# Designing a Nanobody Against Acylphosphatase, One Change at a Time

The target is acylphosphatase, and the binder is a nanobody. Both are numbered sequentially along the chains shown here.

Target sequence: MQTLSYRIIVTGRVQQVGFRFFTQQKAVELEITGSVQNLPNGDVMIIAYGAEKNMLQFINLLQKGPSRSLVTNIDLQEIPFEALKSFRIVRL

Starting nanobody: QVQLVESGGGLVQAGGSLRLSCAASGSIAGFHIIGWYRQAPGKQRELVAAITRLGVLDYADSVKGRFTLSRDNAKNTVYLQMNSLKPEDTAVYYCNVILGRSYWGQGTQVTVSS

The predicted pose of the binder on its target:
């Protein structure tokens, strides 16, 4: 049962520190589907769908981030559910 | 903007109990996630207990059965009841509320002596 659907904005020193790769690896481990991308303002945006307990663990990992990062804030916005089969990095 | 203030920490002997409180300056009824975290000297901050908006609870394995997260919506307050305390529970404890933006308290020290 997929019960949580979020757009997540991560703020801090979060680009060029392996954050998107870290995010994809943790999402696959926790069966989170969606995407991650860098934003022009220096933030990282994540679209995430997954079971409640896995989503809680995923968000805890995002608040910590990879060792080279410094996460200073996280913002969650509930979004409509979408059935996806993978978690991908979006590059623009 | 919401401010969070933790209280209830202190010095306690092993086997004792403490109840931590986290008072919010505004409504937290719209929360997505509420949690308690702790950080011991020289260690990274770790999750202690958290609850989602839909009522899913998660406790760290090291505190399961001894700690209970609860909240009082009327008082905009989150609690952590800590029983059977061990020296390993010594840390600064932080309240976290995600309402959209994430808010953190300043932390309250818990020291458990043997």
């Amino acid at each position: 049962m997929q019960t949580l659907s979020y757009r997540i904005i991560v703020t801090g020193r979060v680009q060029q520190v392996g954050f998107r790769f870290f995010t994809q690896q943790k999402a696959v481990e926790l069966e989170i589907t969606g995407s991650v991308q860098n934003l022009p303002n220096g933030d990282v945006m994540i679209i995430a769908y997954g079971a409640e307990k896995n989503m809680l663990q995923f968000i805890n990992l995002l608040q910590k981030g990879p060792s080279r990062s410094l996460v200073t804030n996280i913002d969650l916005q509930e979004i409509p559910f979408e059935a996806l089969k993978s978690f991908r990095i979006v590059r623009l | 903007q919401v401010q969070l203030v933790e209280s209830g920490g202190g010095l306690v002997q092993a086997g004792g109990s403490l109840r931590l409180s986290c008072a919010a300056s505004g409504s937290i009824a719209g929360f997505h996630i509420i949690g308690w975290y702790r950080q011991a000297p020289g260690k990274q901050r770790e999750l202690v207990a958290a609850i989602t908006r839909l009522g899913v609870l998660d406790y760290a394995d090291s505190v399961k059965g001894r700690f209970t997260l609860s909240r009082d919506n009327a008082k905009n307050t989150v609690y952590l009841q800590m029983n059977s305390l061990k020296p390993e529970d010594t840390a600064v404890y932080y309240c976290n509320v995600i309402l959209g933006r994430s808010y953190w308290g300043q932390g309250t020290q818990v020291t458990v002596s043997s």

The structures and effects described below are all computed rather than measured: likely, but unverified.

## L to D at position 54, S to W at position 102

This candidate changes L to D at position 54 in CDR2 and S to W at position 102 in CDR3. It is expected to be a much weaker binder than the starting design, which stays the reference. There, the binder's L54 packs against the target's E52, while S102 hydrogen-bonds to Q63 and N73 and pairs backbone to backbone with I74. The model finds no reliable placement for the new side chains. A likely problem is charge, since D54 would bring a negative group towards the negative E52, but the two changes can't be separated.

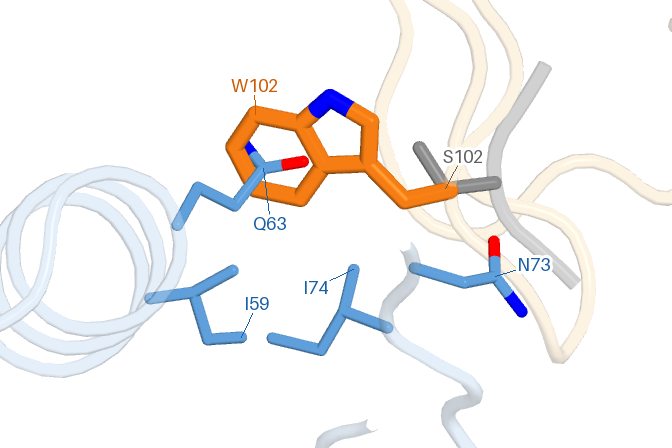
Close-up of S to W at position 102, laid onto the earlier design's pose, with the old side chain in gray, the new one in orange and target residues I59, Q63, N73 and I74 in blue. These views use one predicted model apiece and draw its polar contacts as dashes; the text goes by what most predictions agree on, which may be fewer bonds.

## N to K at position 96, G to P at position 100

Two CDR3 changes come together here: N to K at position 96 and G to P at position 100. The candidate is expected to be a weaker binder, so the reference is unchanged. In the reference, N96 only grazes the target's Q63, but G100 forms a backbone-to-backbone hydrogen bond with L76. No trustworthy pose emerges for the pair. Proline is rigid and lacks the backbone N–H of other residues, which may make it a poor fit where the backbone itself does the bonding.

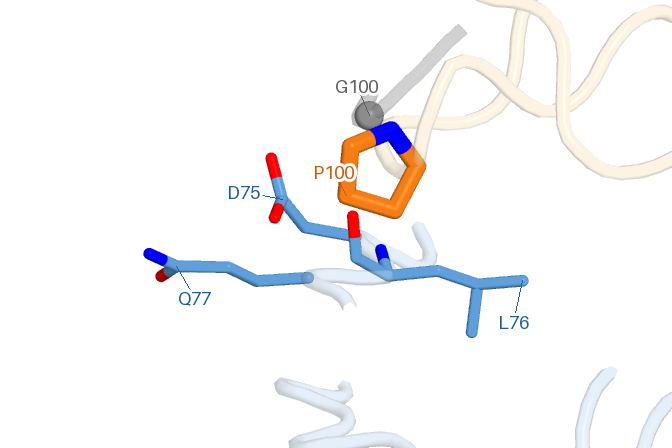
Close-up of G to P at position 100, laid onto the earlier design's pose, with target residues D75, L76 and Q77.

## N to S at position 96, I to F at position 98

N becomes S at position 96, and I becomes F at position 98, also in CDR3. The prediction is a weaker binder, and the reference stays put. The binder's I98 packs on the target's L76, whereas N96 has only a marginal contact with Q63. The new contacts can't be read with confidence. F is nonpolar like I but larger and flat, so it may not fit the space that I fills.

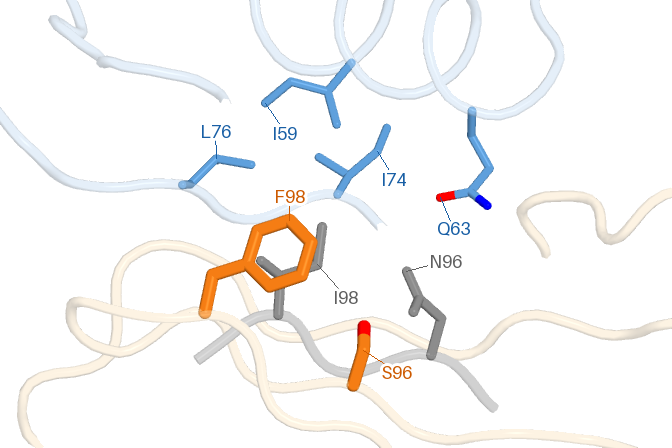
Close-up of I to F at position 98 and N to S at position 96, with target residues I59, Q63, I74 and L76.

## V to H at position 56, S to H at position 102

This candidate places H at two sites, replacing V at position 56 in CDR2 and S at position 102 in CDR3. It is expected to be a much weaker binder than the reference, which is kept. V56 packs on the target's E52 and K53, and S102 holds its hydrogen bonds to Q63, N73 and I74. Neither new side chain settles into a dependable position. H is far bulkier than S, which may disturb that compact bonding site, though the change at position 56 could also contribute.

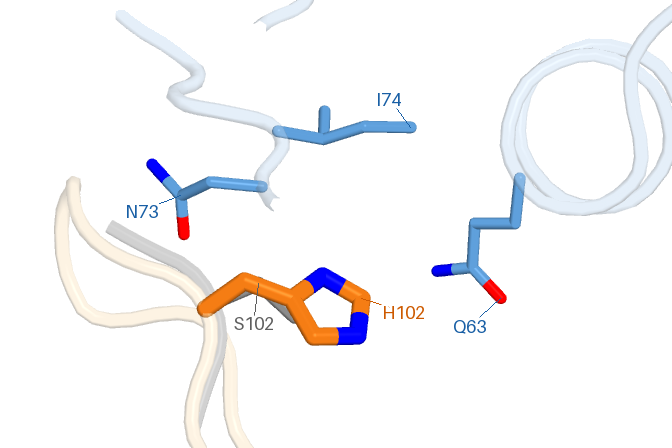
Close-up of S to H at position 102, with target residues Q63, N73 and I74.

## A to F at position 50

A single change, A to F at position 50 in CDR2, gives a candidate predicted to be a weaker binder. The reference carries on as before. Its small A50 packs on the target's L56. F50 instead packs on N60, and the whole binder shifts on the target. The larger ring probably needs more room than this spot offers, trading a nonpolar neighbor for a polar one.

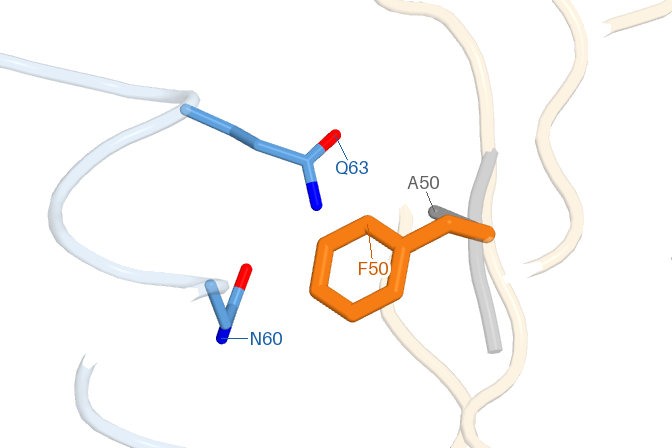
Close-up of A to F at position 50, with the old binder laid onto the new pose and target residues N60 and Q63.

## R to H at position 53, S to I at position 102

Here R becomes H at position 53 in CDR2 and S becomes I at position 102 in CDR3. Predicted binding is much weaker, leaving the reference in place. The binder's R53 makes a salt bridge with the target's E78, and S102 hydrogen-bonds to Q63, N73 and I74. The model gives no clear view of what replaces these contacts. I has no polar group in its side chain, so it can't replace the side-chain hydrogen bonding of S. How much the loss of R53 adds is unknown.

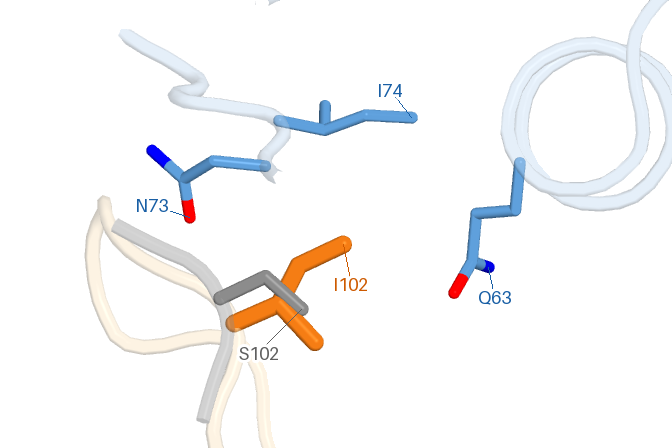
Close-up of S to I at position 102, with target residues Q63, N73 and I74.

## I to A at position 98

Only position 98 in CDR3 changes, from I to A, and the candidate is expected to be a much weaker binder. The reference therefore keeps its I98, which packs on the target's L76. No confident placement is found for the replacement. A is nonpolar too, but much smaller, so the likely loss is nonpolar contact area. With no other change present, this result points directly to position 98.

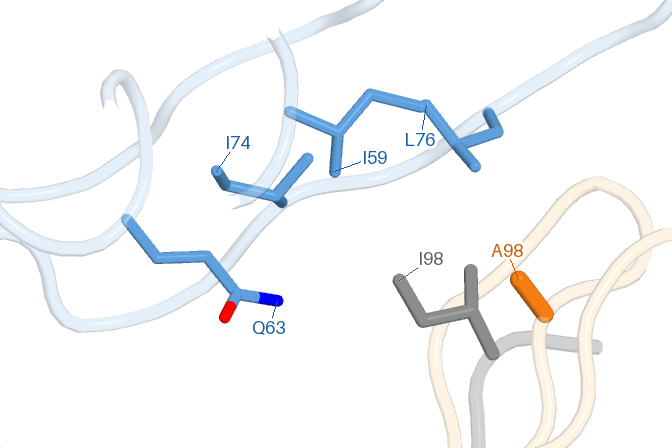
Close-up of I to A at position 98, with target residues I59, Q63, I74 and L76.

## T to Y at position 52, G to A at position 100

The changes are T to Y at position 52 in CDR2 and G to A at position 100 in CDR3. Together they are predicted to make a much weaker binder, and the reference stands. T52 packs on the target's L56, while G100 bonds backbone to backbone with L76. The new arrangement is too uncertain to interpret. Y is much larger than T and may crowd the helix around L56, but the pairing leaves the share of each change open.

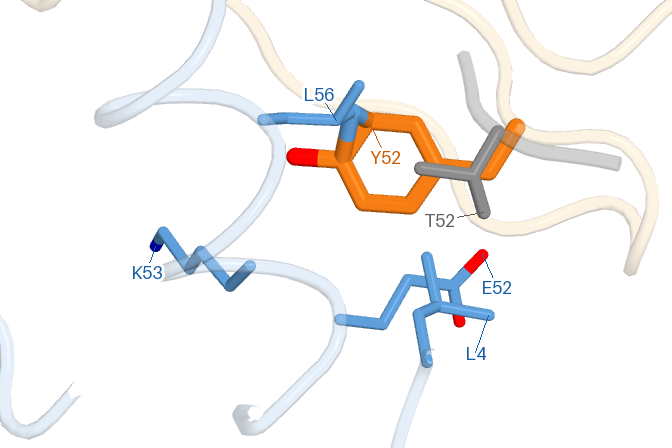
Close-up of T to Y at position 52, with target residues L4, E52, K53 and L56.

## A to W at position 50, G to L at position 100

Position 50 in CDR2 goes from A to W, and position 100 in CDR3 from G to L. This candidate is expected to be a much weaker binder, so neither change is carried forward. A50 touches the target's L56, and G100 supplies the backbone hydrogen bond with L76. The modelled pose is unreliable once both are replaced. Size is a plausible cause, as both small residues give way to bulky ones.

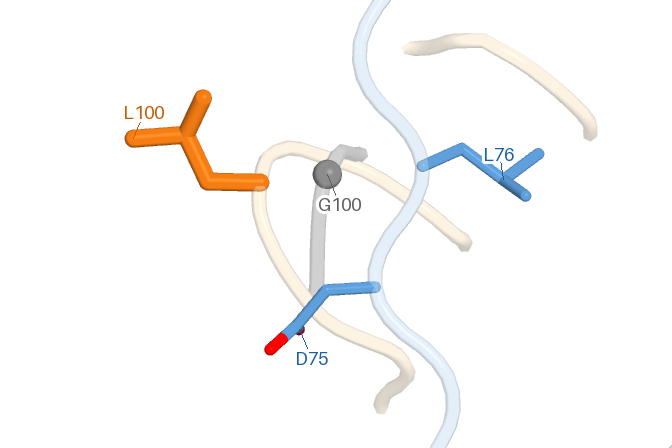
Close-up of G to L at position 100, with target residues D75 and L76.

## D to S at position 58, N to S at position 96

S replaces D at position 58 in CDR2 and N at position 96 in CDR3. The candidate is predicted to bind about as well as the reference, which is retained. D58 packs on the target's L56, but S58 merely brushes it, and S96 has no steady contact. Meanwhile the binder's S102 gives up its hydrogen bond to Q63 and uses its side chain to bond to N73 and the backbone of I74. Those gains may offset the losses.

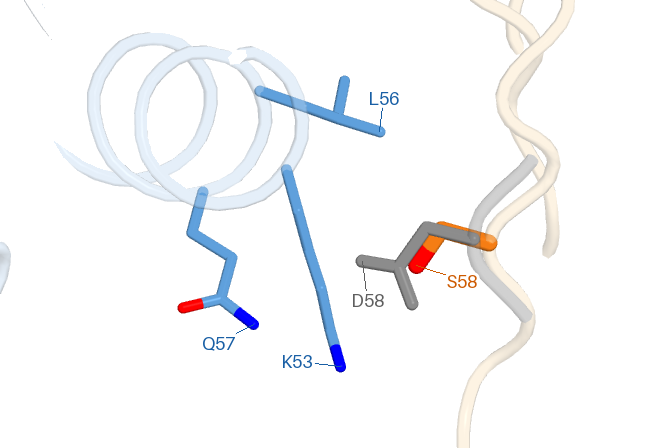
Close-up of D to S at position 58, with target residues K53, L56 and Q57.

## H to L at position 32

In CDR1, H becomes L at position 32. This candidate is expected to be a stronger binder and becomes the new reference, carrying L32 forward. H32 had hydrogen-bonded to the target's Y6 and packed on Y6 and L76; L32 packs on L76 and E78 instead. W104 gains contact with Q63, while I33 loses I59 and L54 loses E52. The nonpolar L probably suits L76 well enough to outweigh the lost hydrogen bond.

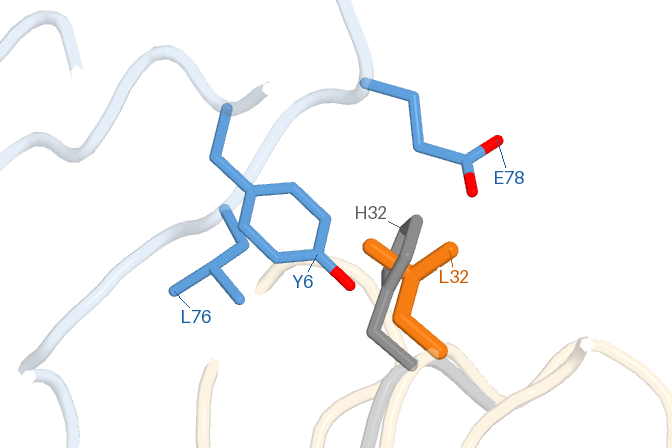
Close-up of H to L at position 32, with target residues Y6, L76 and E78.

## T to E at position 52, I to G at position 98

Built on the L32 reference, this candidate changes T to E at position 52 and I to G at position 98. It is expected to be a much weaker binder, and the reference holds. T52 now has only light contact with the target's L4, E52 and L56, while I98 still packs on L76. The new pose can't be trusted. G has no side chain to pack on L76, and E52 in the binder would sit near the target's own E52, so either change could hurt.

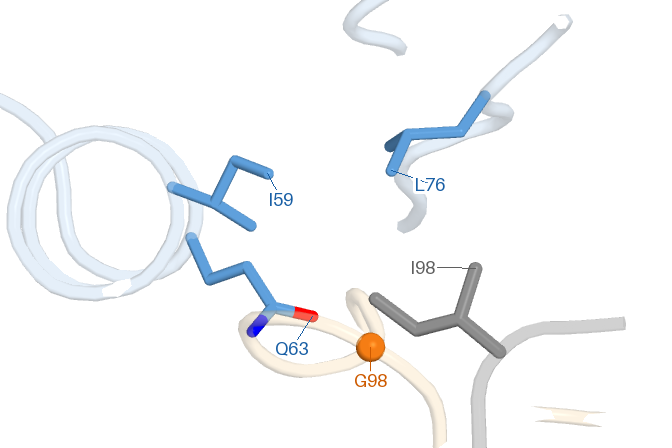
Close-up of I to G at position 98, laid onto the earlier design's pose, with target residues I59, Q63 and L76.

## L to K at position 32

Position 32 is changed again, now from L to K. The result is predicted to be a weaker binder than the reference, so L32 stays. K32 packs on the target's Y6 and L76 and forms no salt bridge with nearby E78. Elsewhere, I33 regains I59 and Y37 gains hydrogen bonds to N60 and Q63, but W104 loses Q63. A charged side chain against nonpolar L76 is a likely drawback, one that the extra hydrogen bonds don't appear to repay.

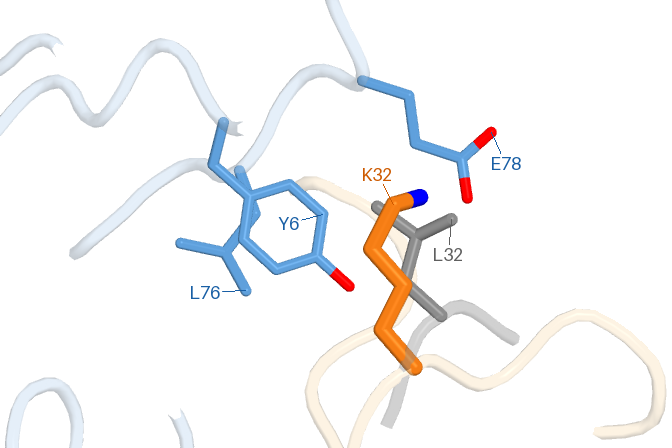
Close-up of L to K at position 32, with target residues Y6, L76 and E78.

## G to S at position 100, S to T at position 102

Two small CDR3 changes, G to S at position 100 and S to T at position 102, give a candidate expected to be a stronger binder. It becomes the new reference, with both changes carried forward. S100 keeps the backbone bond with the target's L76. T102 loses the hydrogen bond to Q63 but keeps its backbone pairing with I74, adds a side-chain bond to the backbone of I74, and packs on and bonds to N73. The binder also shifts, bringing L32 onto L56 and I33 onto I59 and N60. T may help by combining a polar group with a little more nonpolar surface, though the gain belongs to the pair.

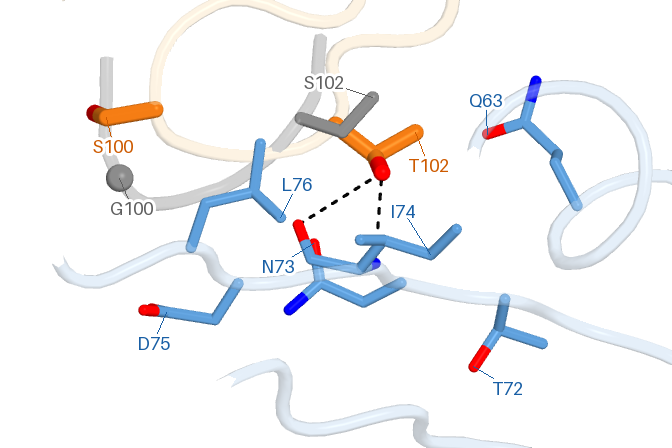
Close-up of S to T at position 102 and G to S at position 100, with target residues Q63, T72, N73, I74, D75 and L76.

## R to N at position 53, T to I at position 102

This candidate changes R to N at position 53 and T to I at position 102. Its predicted binding is much weaker, so the reference remains. After the earlier shift, R53 makes its salt bridge with the target's E52 and packs on L56, while T102 bonds to N73 and I74. No dependable contacts replace them. N is uncharged and can't form that salt bridge, and I can't make the side-chain hydrogen bond of T; either loss could matter.

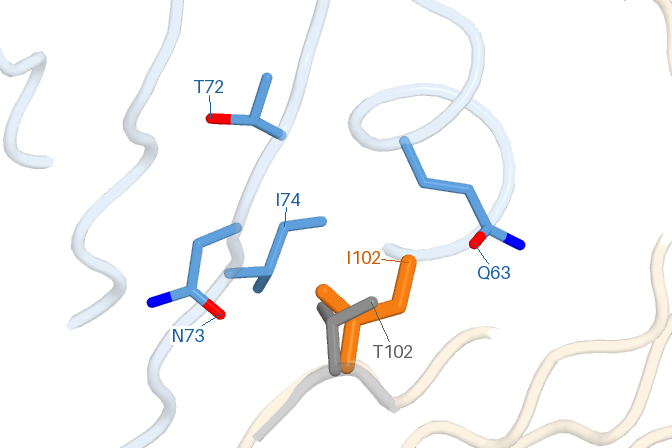
Close-up of T to I at position 102, with target residues Q63, T72, N73 and I74.

## I to T at position 33, R to Y at position 53

I becomes T at position 33 in CDR1, alongside R to Y at position 53 in CDR2. The pair is expected to yield a much weaker binder, and the reference is kept. I33 packs on the target's I59 and N60, and R53 pairs with E52. The altered interface is not resolved with confidence. T is more polar than I and so probably a poorer match for I59, while Y lacks the positive charge that answers E52.

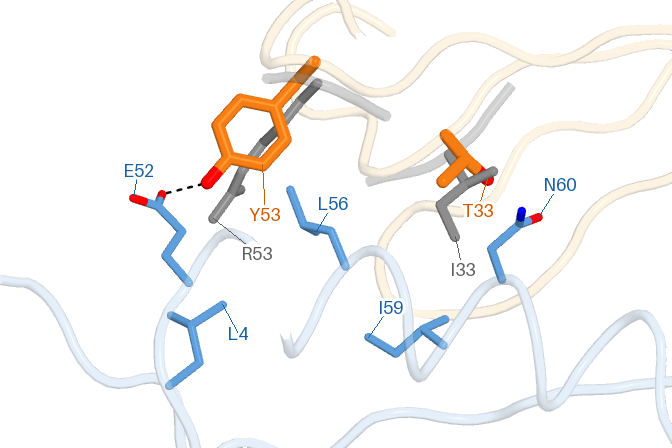
Close-up of R to Y at position 53 and I to T at position 33, with target residues L4, E52, L56, I59 and N60.

## L to Y at position 54, R to Y at position 101

Y replaces both L at position 54 in CDR2 and R at position 101 in CDR3. The candidate is predicted to be a much weaker binder, so the reference doesn't move. L54 now packs on the target's E52, K53 and L56, a broader contact than at the start. R101 has only loose contact with N73, I74 and D75. The model can't place the new side chains securely. Y is bulkier and more polar than L, which may spoil the packing at position 54.

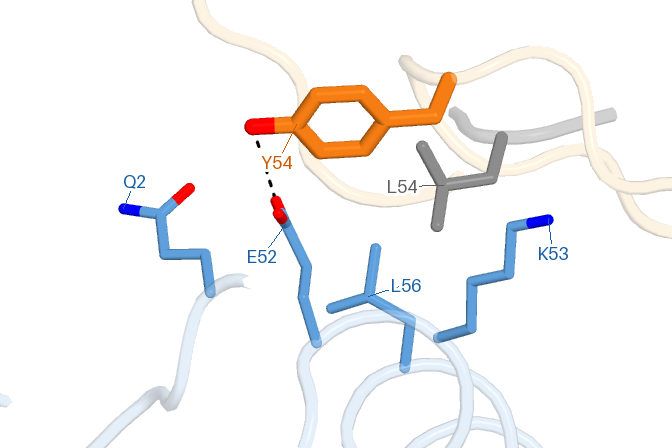
Close-up of L to Y at position 54, with target residues Q2, E52, K53 and L56.

## I to L at position 34, I to L at position 98

I becomes L at position 34 in CDR1 and at position 98 in CDR3. This candidate is expected to be a stronger binder and becomes the new reference with both changes. Position 34 has no steady target contact before or after. I98 had come to pack on the target's Q63, whereas L98 packs on I74 and L76; L32 loses its contact with L76. L is the same size as I but branches differently, which may let it reach those nonpolar neighbors. Any contribution from position 34 is not explained by the contacts.

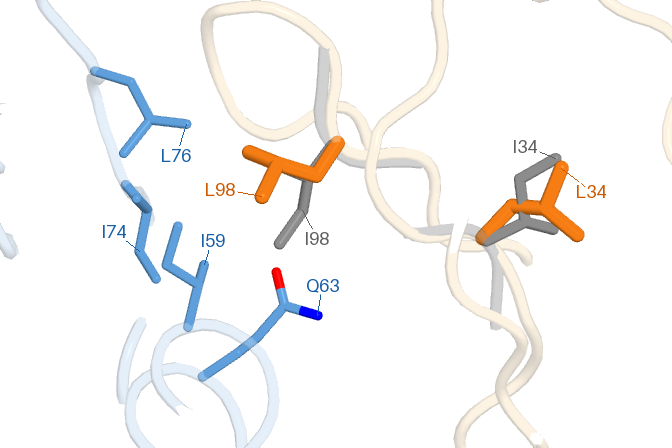
Close-up of I to L at positions 98 and 34, with target residues I59, Q63, I74 and L76.

## R to K at position 53, S to W at position 100

R becomes K at position 53, and S becomes W at position 100. Predicted binding is about level with the reference, which is not replaced. K53 keeps the salt bridge with the target's E52, as its positive charge allows. W100 keeps the backbone bond with L76 and adds packing on D75, yet this extra contact brings no predicted gain overall.

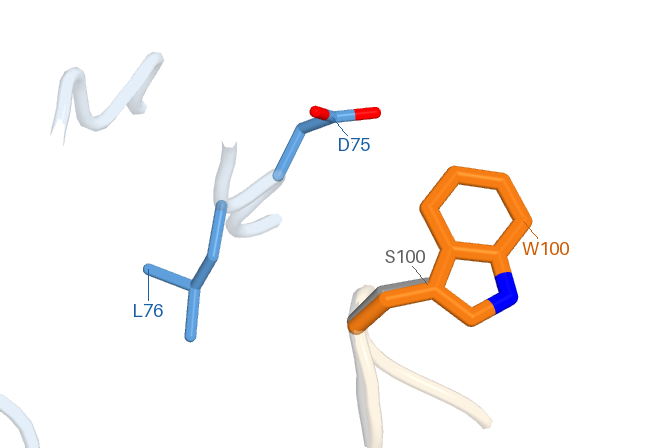
Close-up of S to W at position 100, with target residues D75 and L76.

## The best design

The overall best is the candidate that brought in L34 and L98. It differs from the start by L32, L34, L98, S100 and T102, and is expected to be a far stronger binder.

Final nanobody: QVQLVESGGGLVQAGGSLRLSCAASGSIAGFLILGWYRQAPGKQRELVAAITRLGVLDYADSVKGRFTLSRDNAKNTVYLQMNSLKPEDTAVYYCNVLLSRTYWGQGTQVTVSS

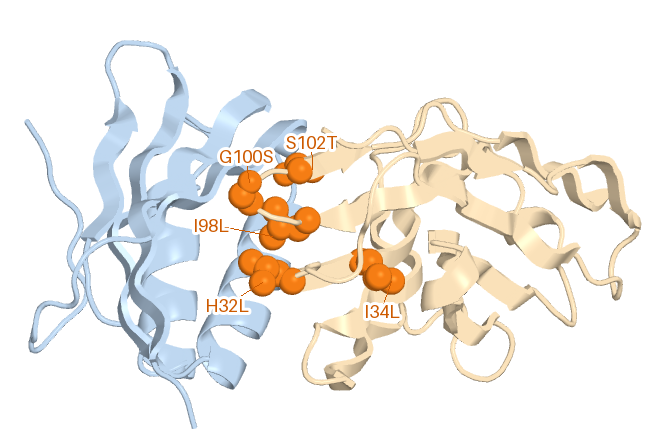
The whole final complex, with the target in pale blue, the binder in pale orange and the side chains that differ from the start as orange spheres.

## What this target wants from a binder

The predictions favor a binder that covers two neighboring surfaces: a helical face around E52, L56, I59, N60 and K64, and a strand running through N73, I74 and L76.

Against the strand, CDR3 carries much of the modelled interface. Position 98 favors a mid-sized nonpolar side chain: A alone is predicted to be much worse, G and F also fare poorly in pairs, and L appears in the best design. Position 102 favors a small side chain that can hydrogen-bond, such as S or T; W, H and I all appear in much weaker candidates, though never alone. At position 100, the backbone bond to L76 seems to matter more than the side chain. S and even W keep it, while P, A and L occur only in weaker pairs.

Against the helix, the predictions favor nonpolar side chains at positions 32, 33 and 54, with L clearly preferred over H or K at position 32. Position 53 favors a positive charge facing E52, since K holds its own where H, N and Y appear in much weaker pairs. Position 50 favors something small. D58 reaches N60 and K64 in the final model, but S was tolerated there earlier, so its importance is less certain.

What the predictions advise against is bulk at position 50, lost nonpolar volume at position 98, and negative charge near E52. Where changes were only tested together, these remain leads to test one at a time.